# Side-chain swaps in a nanobody modelled against a deazaflavin-dependent oxidoreductase

The target was a nitroreductase family deazaflavin-dependent oxidoreductase from a Thermoleophilaceae bacterium.

Target sequence: MEGPLPEVDPASFSSPFVQRMTKVAMSKPGTWFYMNVGARIDPFLMRVSRGRVDSGLGLMPVCVLTVKGAKSGIERRIQLVYFTDDGDPILMASSFGRPKHPAWYHNVKAASSVSLEAGGRSGRYRAVETEGAERERLYELAKQIYAGYGIYEQRASAVGRTVPVLRMK

Starting nanobody, numbered sequentially rather than by an antibody scheme: QVQLQESGGGLVQAGGSLRLSCAASGSTSSIIAMGWYRQAPGKEREFVAAIRSNGITNYADSVKGRFTISRDNAKNTVYLQMNSLKPEDTAVYYCAVLTIDESVTSYWGQGTQVTVSS

Backbone model:
Amino acid sequence: MEGPLPEVDPASFSSPFVQRMTKVAMSKPGTWFYMNVGARIDPFLMRVSRGRVDSGLGLMPVCVLTVKGAKSGIERRIQLVYFTDDGDPILMASSFGRPKHPAWYHNVKAASSVSLEAGGRSGRYRAVETEGAERERLYELAKQIYAGYGIYEQRASAVGRTVPVLRMK
Amino acid sequence: QVQLQESGGGLVQAGGSLRLSCAASGSTSSIIAMGWYRQAPGKEREFVAAIRSNGITNYADSVKGRFTISRDNAKNTVYLQMNSLKPEDTAVYYCAVLTIDESVTSYWGQGTQVTVSS
């Protein structure tokens, strides 16, 4: 189904108030919906796992990026953590803090548009690399979903790499 | 790559207890959540419990108050303490691990049978 990806508020993952709200959303009906809807939109995870489970285990907001390899031309499907800001999907090219940006980042920058899928919805997007204060604000929000992004940021910085943060329009 | 080894399943009478363990090996530094799912005969696999790297736990309503998930970070091992077991808890229990690297990936154990006799 075409449409904007489900909204994901990073604050829902970190504070005591947010933890209480997360428990409500992770109640049996909410958990069933998230995992079952996620599983339907993520056939790649079905192939890379030996069971039918959303790769987020019901705890992580994920989308599937579809992009052609800039060199190979082969279509790739990659599952990524995402959240939304002003309705736009936000992606982090952290690559575990390694010295090089992940291949999908280069493929996305080379493409005029890419496909993102989540929550039974899909759309075409153009990547806009954020800078300065906007990039910093968005990265801090990503840490609310997963604090390990802070570790990755430190690793990347130590070798002169700034983790790209992409706004998908 | 992450490899998972479950243990601790078995046969137990209703009202009894079991403790499941799942040890992760390989590229474990990228693990952001570990948890348990179960699948009873003729039913879909269902969520039981999970623990995030920040210590936040989540439980299915059907096991709240009876099951406790915990993690030993030094051993990369997750445990499920199952108390007050009921026949309806009978299932194959699967350990699951979520990793984040360039992408989000889930890994699954082979499963361990838990059978609760009435």

All structures and outcomes reported here were predicted by computation, and none was measured.

## 1. Mutant V104E

V104E gave lower predicted affinity than the starting design, which remained the template, the best design so far. In CDR3, Val104 had rested against target Val62, Gln79 and Leu80, pairing its backbone with that of Gln79. The mutant could not be placed reliably, but a charge probably suited this largely nonpolar site poorly.

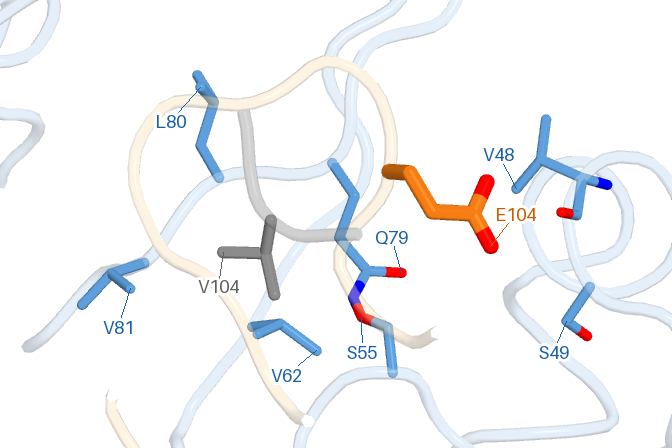
V104E overlaid on the template pose near target Val62, Gln79 and Leu80, with the old side chain gray, the new one orange and target residues blue. Each close-up shows one of several predicted models, with close polar atoms joined by dashes; only those that persist from model to model count as bonds in the text.

## 2. Mutant S29F/E102P

The calculation disfavored S29F/E102P. Binder Ser29 had only grazed target Phe96, whereas Glu102 had met target Ser95 and Pro102 and hydrogen-bonded through its backbone to Trp104. Proline restricts the backbone and might have disturbed that bond, although the pose was uncertain and the swaps were not separated.

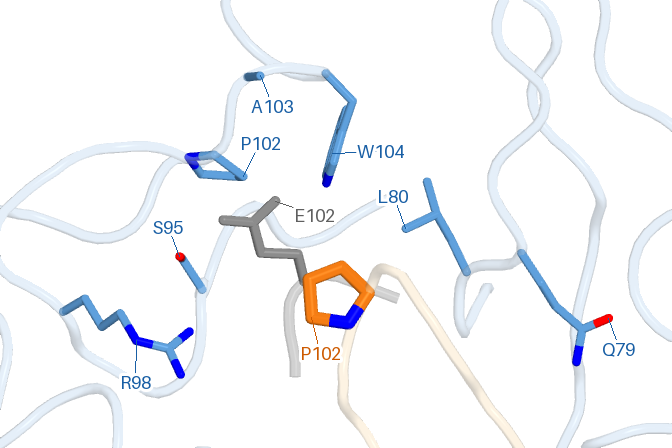
E102P overlaid on the template pose near target Ser95, Pro102 and Trp104.

## 3. Mutant S30V/V104M

Predicted affinity was lower for S30V/V104M. Binder Ser30 had lain against target Phe96, and Val104 against the target strand carrying Gln79. Methionine may have been too long for the valine site, but no dependable pose emerged, and either swap could have been responsible.

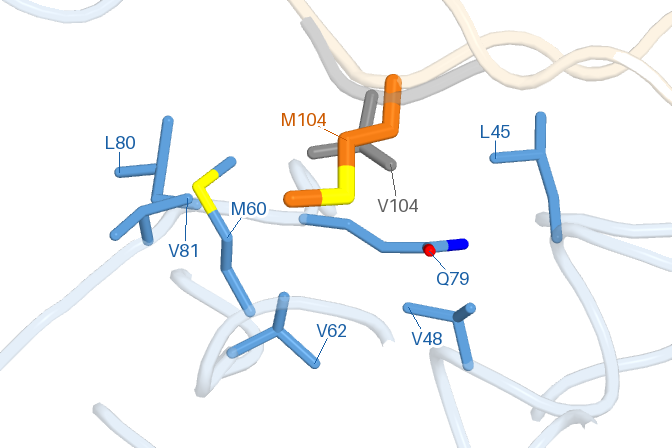
V104M with target Val62, Gln79 and Leu80.

## 4. Mutant E102S

E102S lowered predicted affinity. Its contacts could not be established. Since serine can in principle keep the backbone bond to target Trp104, the result suggested that the glutamate side chain also mattered, perhaps through contact with target Ser95 and Pro102.

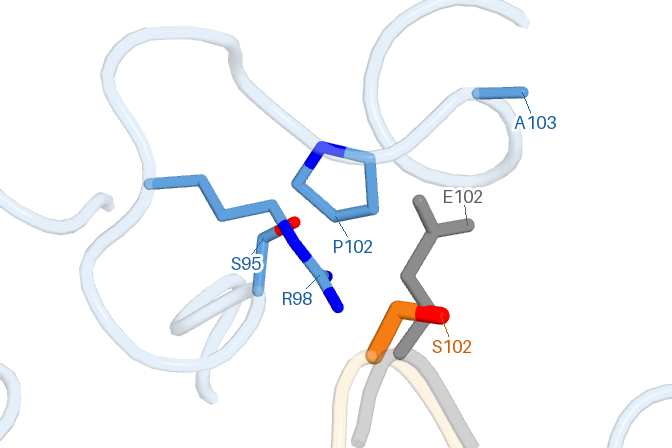
E102S with target Ser95, Arg98 and Pro102.

## 5. Mutant L98H/S103K

L98H/S103K was disfavored by the calculation. Binder Leu98 had nestled against target Gly56, Leu57 and Met60, while Ser103 had only brushed target residues 78–80. Polar histidine plausibly matched the hydrophobic loop less well, though there was no trustworthy pose and the lysine could also have contributed.

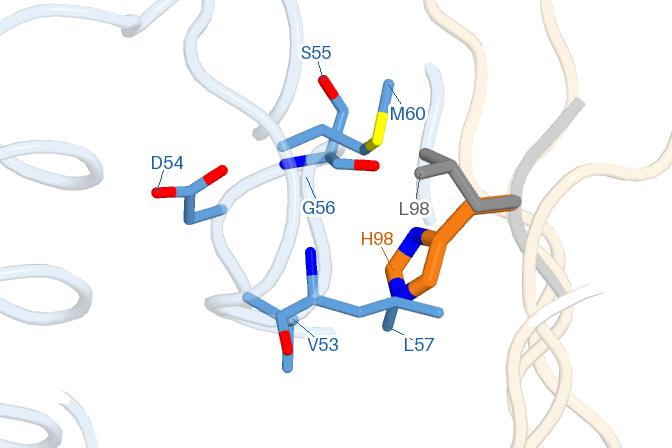
L98H overlaid on the template pose near target Gly56, Leu57 and Met60.

## 6. Mutant V104W

With V104W, predicted affinity fell. No reliable arrangement replaced valine's contacts with target Val62, Gln79 and Leu80. Together with the glutamate and methionine mutants, this suggested a need for a compact side chain, with hydrophobicity alone being insufficient.

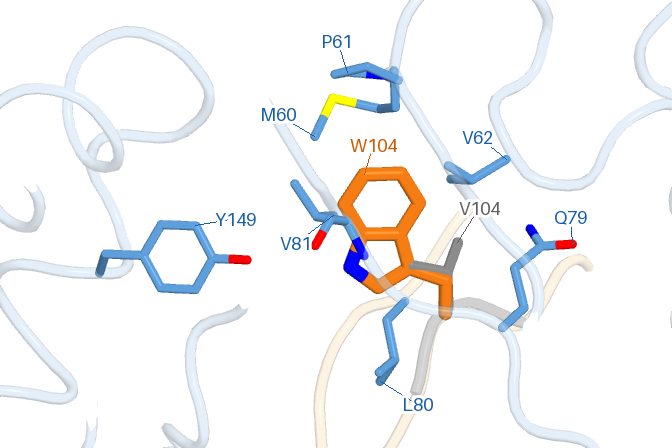
V104W overlaid on the template pose near target Val62, Gln79 and Leu80.

## 7. Mutant S53D/S103N

S53D/S103N had higher predicted affinity and became the template. Binder Asn103 settled against target Ile78, which serine had only skimmed, while position 53 stayed marginally in touch with target Tyr146.

In the shifted pose, binder Arg52 and Asn54 gained hydrogen bonds to the backbones of target Ile145 and Phe13, respectively. Binder Ile56 reached target Phe13, and binder Ile100 drew back from target Tyr152. The gain could not be assigned to either swap alone.

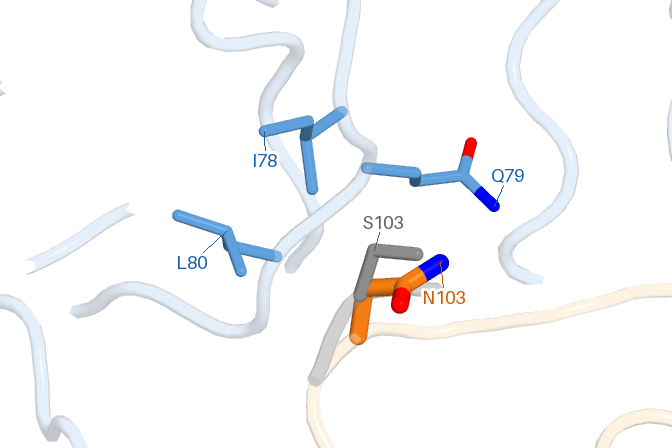
S103N with target Ile78, Gln79 and Leu80.

## 8. Mutant I56D/V104N

I56D/V104N was strongly disfavored against the new template. In CDR2, Asp56 lost isoleucine's packing against target Phe13, Ser15 and Pro16. Binder Asn104 kept the backbone pairing with target Gln79 and bonded to the Val81 backbone, but lost Val62.

As the binder moved, its Asn103 and Ser106 gained hydrogen bonds to target Gln79, while its Asn54 bond to target Phe13 and its Asp101 salt bridge with target Arg98 disappeared. The added polar contacts apparently did not repay these losses.

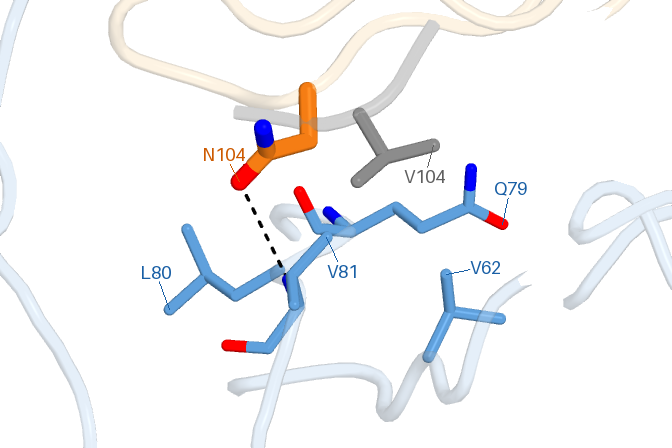
V104N with target Val62, Gln79, Leu80 and Val81.

## 9. Mutant G35N/A96S

Predicted affinity was much lower for G35N/A96S. Neither binder position had steadily touched the target in the template, and the mutant's placement was uncertain, so contacts did not explain the result.

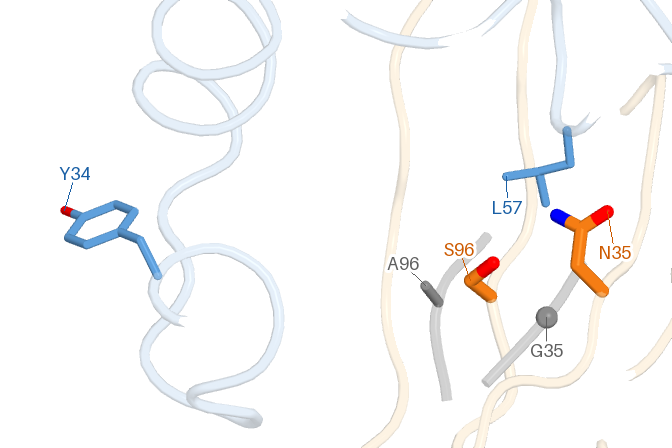
G35N/A96S with target Tyr34 and Leu57.

## 10. Mutant N54D

N54D gave much higher predicted affinity and was carried forward. Binder residue 54 exchanged its hydrogen bond to the target Phe13 backbone for one between its own backbone and target Arg20. The pose changed, bonding binder Asp53 to target Tyr146 and binder Asn58 to the target Gly58 backbone, while binder Ile56 left target Phe13, Ser15 and Pro16. The benefit probably arose from this reseating of CDR2, as no salt bridge appeared for the new charge.

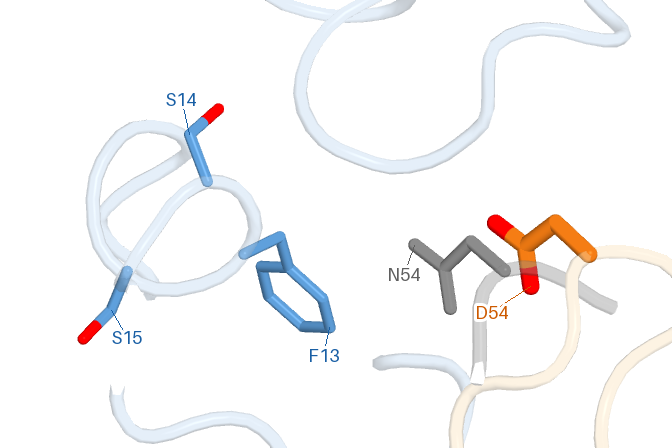
N54D with target Phe13, Ser14 and Ser15.

## 11. Mutant R52L/I100L

The calculation strongly disfavored R52L/I100L. Binder Arg52 had hydrogen-bonded to the backbones of target Leu59 and Ile145 and lain along Leu59 and Met60, whereas binder Ile100 had made only glancing contacts. A leucine side chain cannot form those bonds, making R52L the likelier cause, though neither a reliable pose nor a single swap confirmed it.

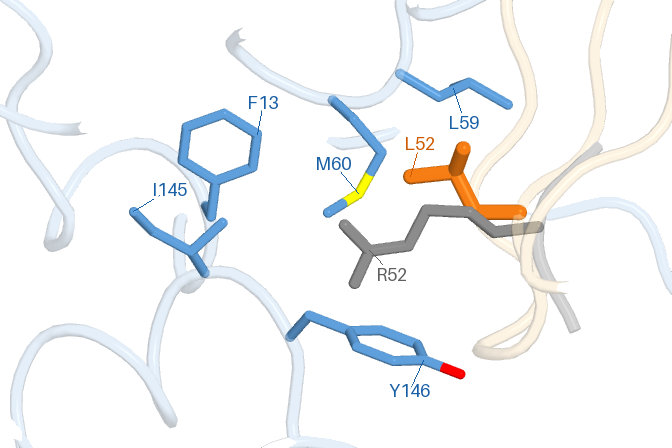
R52L overlaid on the template pose near target Leu59, Met60 and Ile145.

## 12. Mutant Y59E

Y59E left predicted affinity essentially unchanged and was not retained. Neither side chain engaged the target steadily. A shift brought binder Asp54 against target Thr22 and binder Lys64 against target Arg40, where repulsion between like charges may have offset the added contact.

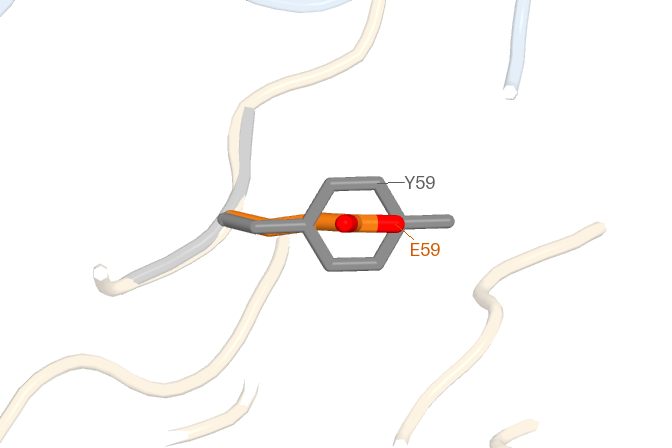
Y59E with the old binder overlaid on the new pose and no target residue near enough to draw.

## 13. Mutant A50Q/L98Q

A50Q/L98Q sharply lowered predicted affinity. Binder Ala50 had touched target Leu57 and Leu59, and binder Leu98 had covered target Gly56, Leu57 and Met60. The mutant had no well-defined pose. Two polar amides were probably a poor match for this hydrophobic loop, although their separate costs were unknown.

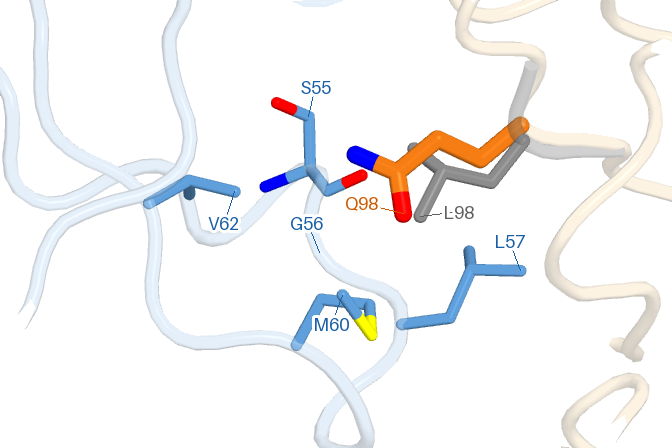
L98Q overlaid on the template pose near target Gly56, Leu57 and Met60.

## 14. Mutant I32D/N103T

I32D/N103T was heavily disfavored by the calculation. In CDR1, Ile32 had sat against target Met60 and Tyr146, while binder Asn103 had met target Ile78. Burying a carboxylate at position 32 could have been costly, but the complex was not confidently modelled and a threonine effect could not be excluded.

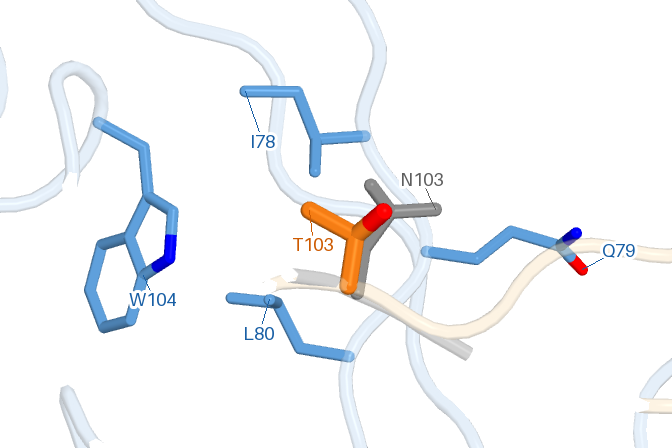
N103T with target Ile78, Gln79, Leu80 and Trp104.

## 15. Mutant G35L

Predicted affinity dropped steeply with G35L. Where glycine had scarcely reached target Leu57, leucine pressed against both Leu57 and Leu59. The binder shifted and its Ser29 gained target Phe96, but its Ala50 lost both target leucines and its Arg52 lost target Met60. The extra bulk seemed to displace existing packing, a reading also consistent with G35N/A96S.

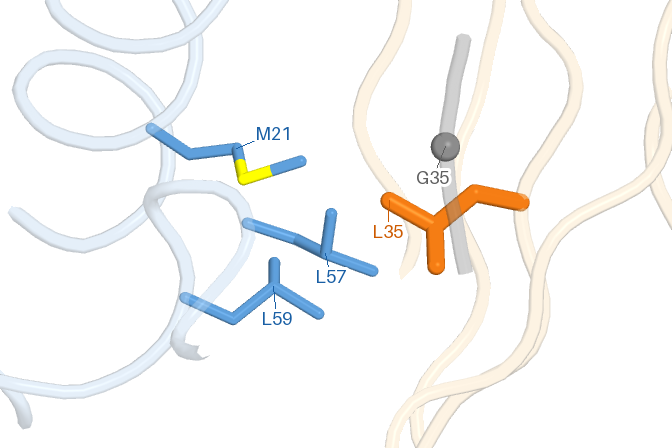
G35L with target Met21, Leu57 and Leu59.

## 16. Mutant I32V/T99R

I32V/T99R was neither favored nor disfavored, and the template stood. Binder Val32 preserved the contacts with target Met60 and Tyr146, suggesting that a smaller hydrophobic residue sufficed. Binder position 99 had no persistent target contact before or after.

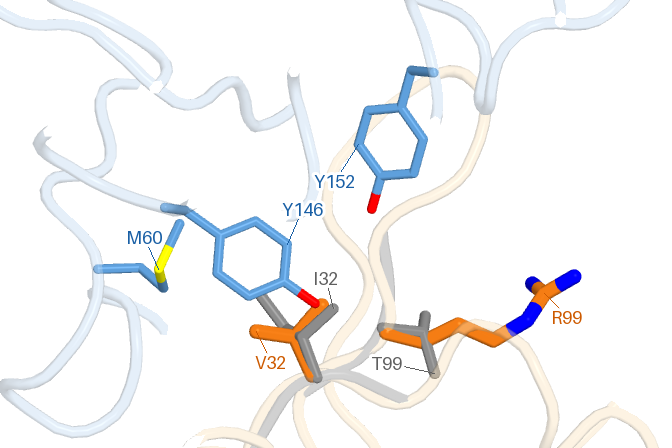
I32V/T99R with target Met60, Tyr146 and Tyr152, the old binder overlaid on the new pose.

## 17. Mutant T99R/S106Y

T99R/S106Y raised predicted affinity, and both swaps entered the template. Binder Ser106 had hardly reached target Gln79. In an adjusted pose, Tyr106 lay against target Gly56, Leu57 and Gln79, hydrogen-bonding to Gln79 and the Gly56 backbone. Binder Arg99 again made no steady contact, so tyrosine's bridging of loop and strand was the more plausible explanation, although it was not tested alone.

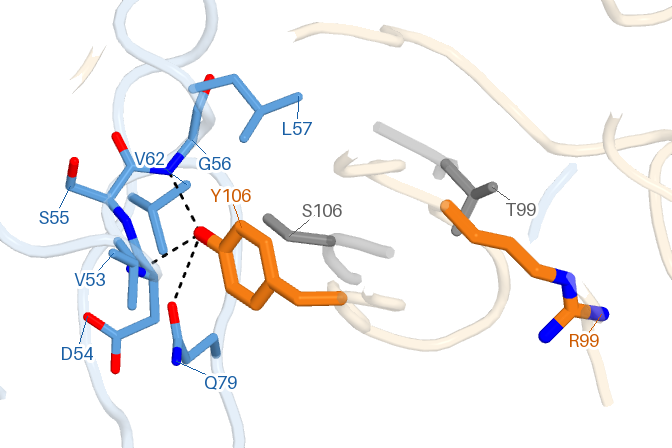
T99R/S106Y with target Gly56, Leu57 and Gln79.

## 18. Mutant V104N/Y106F

V104N/Y106F had far lower predicted affinity and was discarded. Binder Asn104 lost valine's contacts with target Gln79 and Leu80, including the backbone pairing. Binder Phe106, lacking the hydroxyl, kept only target Leu57 and neither hydrogen bond. The altered pose also broke the bond from binder Glu102 to target Trp104. Both swaps may have loosened CDR3.

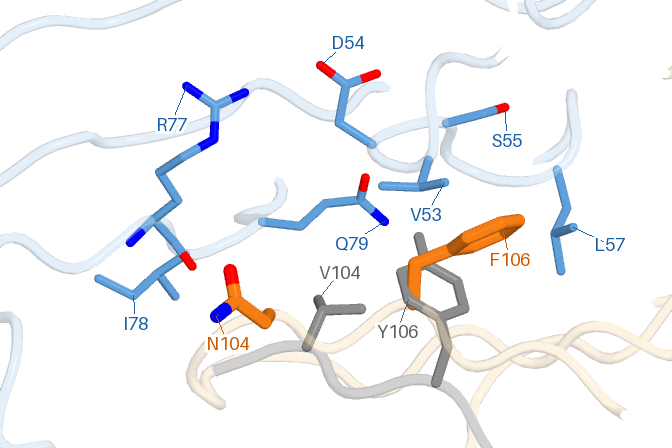
V104N/Y106F with target Leu57, Ile78 and Gln79.

## Final design and target preferences

The best design was mutant 17, which carried S53D/N54D/T99R/S103N/S106Y. Its interface was confidently modelled, and its predicted affinity was much higher than that of the starting nanobody.

Final sequence: QVQLQESGGGLVQAGGSLRLSCAASGSTSSIIAMGWYRQAPGKEREFVAAIRDDGITNYADSVKGRFTISRDNAKNTVYLQMNSLKPEDTAVYYCAVLRIDENVTYYWGQGTQVTVSS

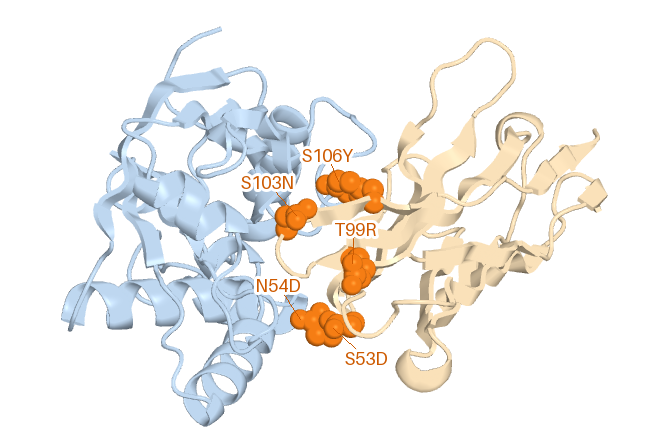
The final complex, with the target pale blue, the binder pale orange and side chains that differ from the start as orange spheres.

The predictions favored nonpolar cover for the target's Gly56–Met60 loop, supplied by binder Tyr37, Ala50 and Leu98, with glycine left at position 35. Along the target's Ile78–Leu80 strand, they favored a compact Val104 with its backbone paired to Gln79, accompanied by Asn103 and by Tyr106, which offered both a ring and a hydroxyl. Isoleucine or valine suited binder position 32 beside target Tyr146.

Among polar contacts, the favored CDR2 had Arg52 and Asn58 bonded to the target backbone, Asp53 bonded to target Tyr146, and aspartate at position 54, the only single swap to give a large predicted gain. In CDR3, Asp101 paired with target Arg98, and Glu102 engaged target Pro102 and Trp104.

The calculation disfavored bulk at binder position 35, charged or large residues at 104, and serine at 102. On the weaker evidence of paired swaps, it also argued against removing Arg52 or the Tyr106 hydroxyl, and against polar side chains at binder positions 32, 50, 98 and 104.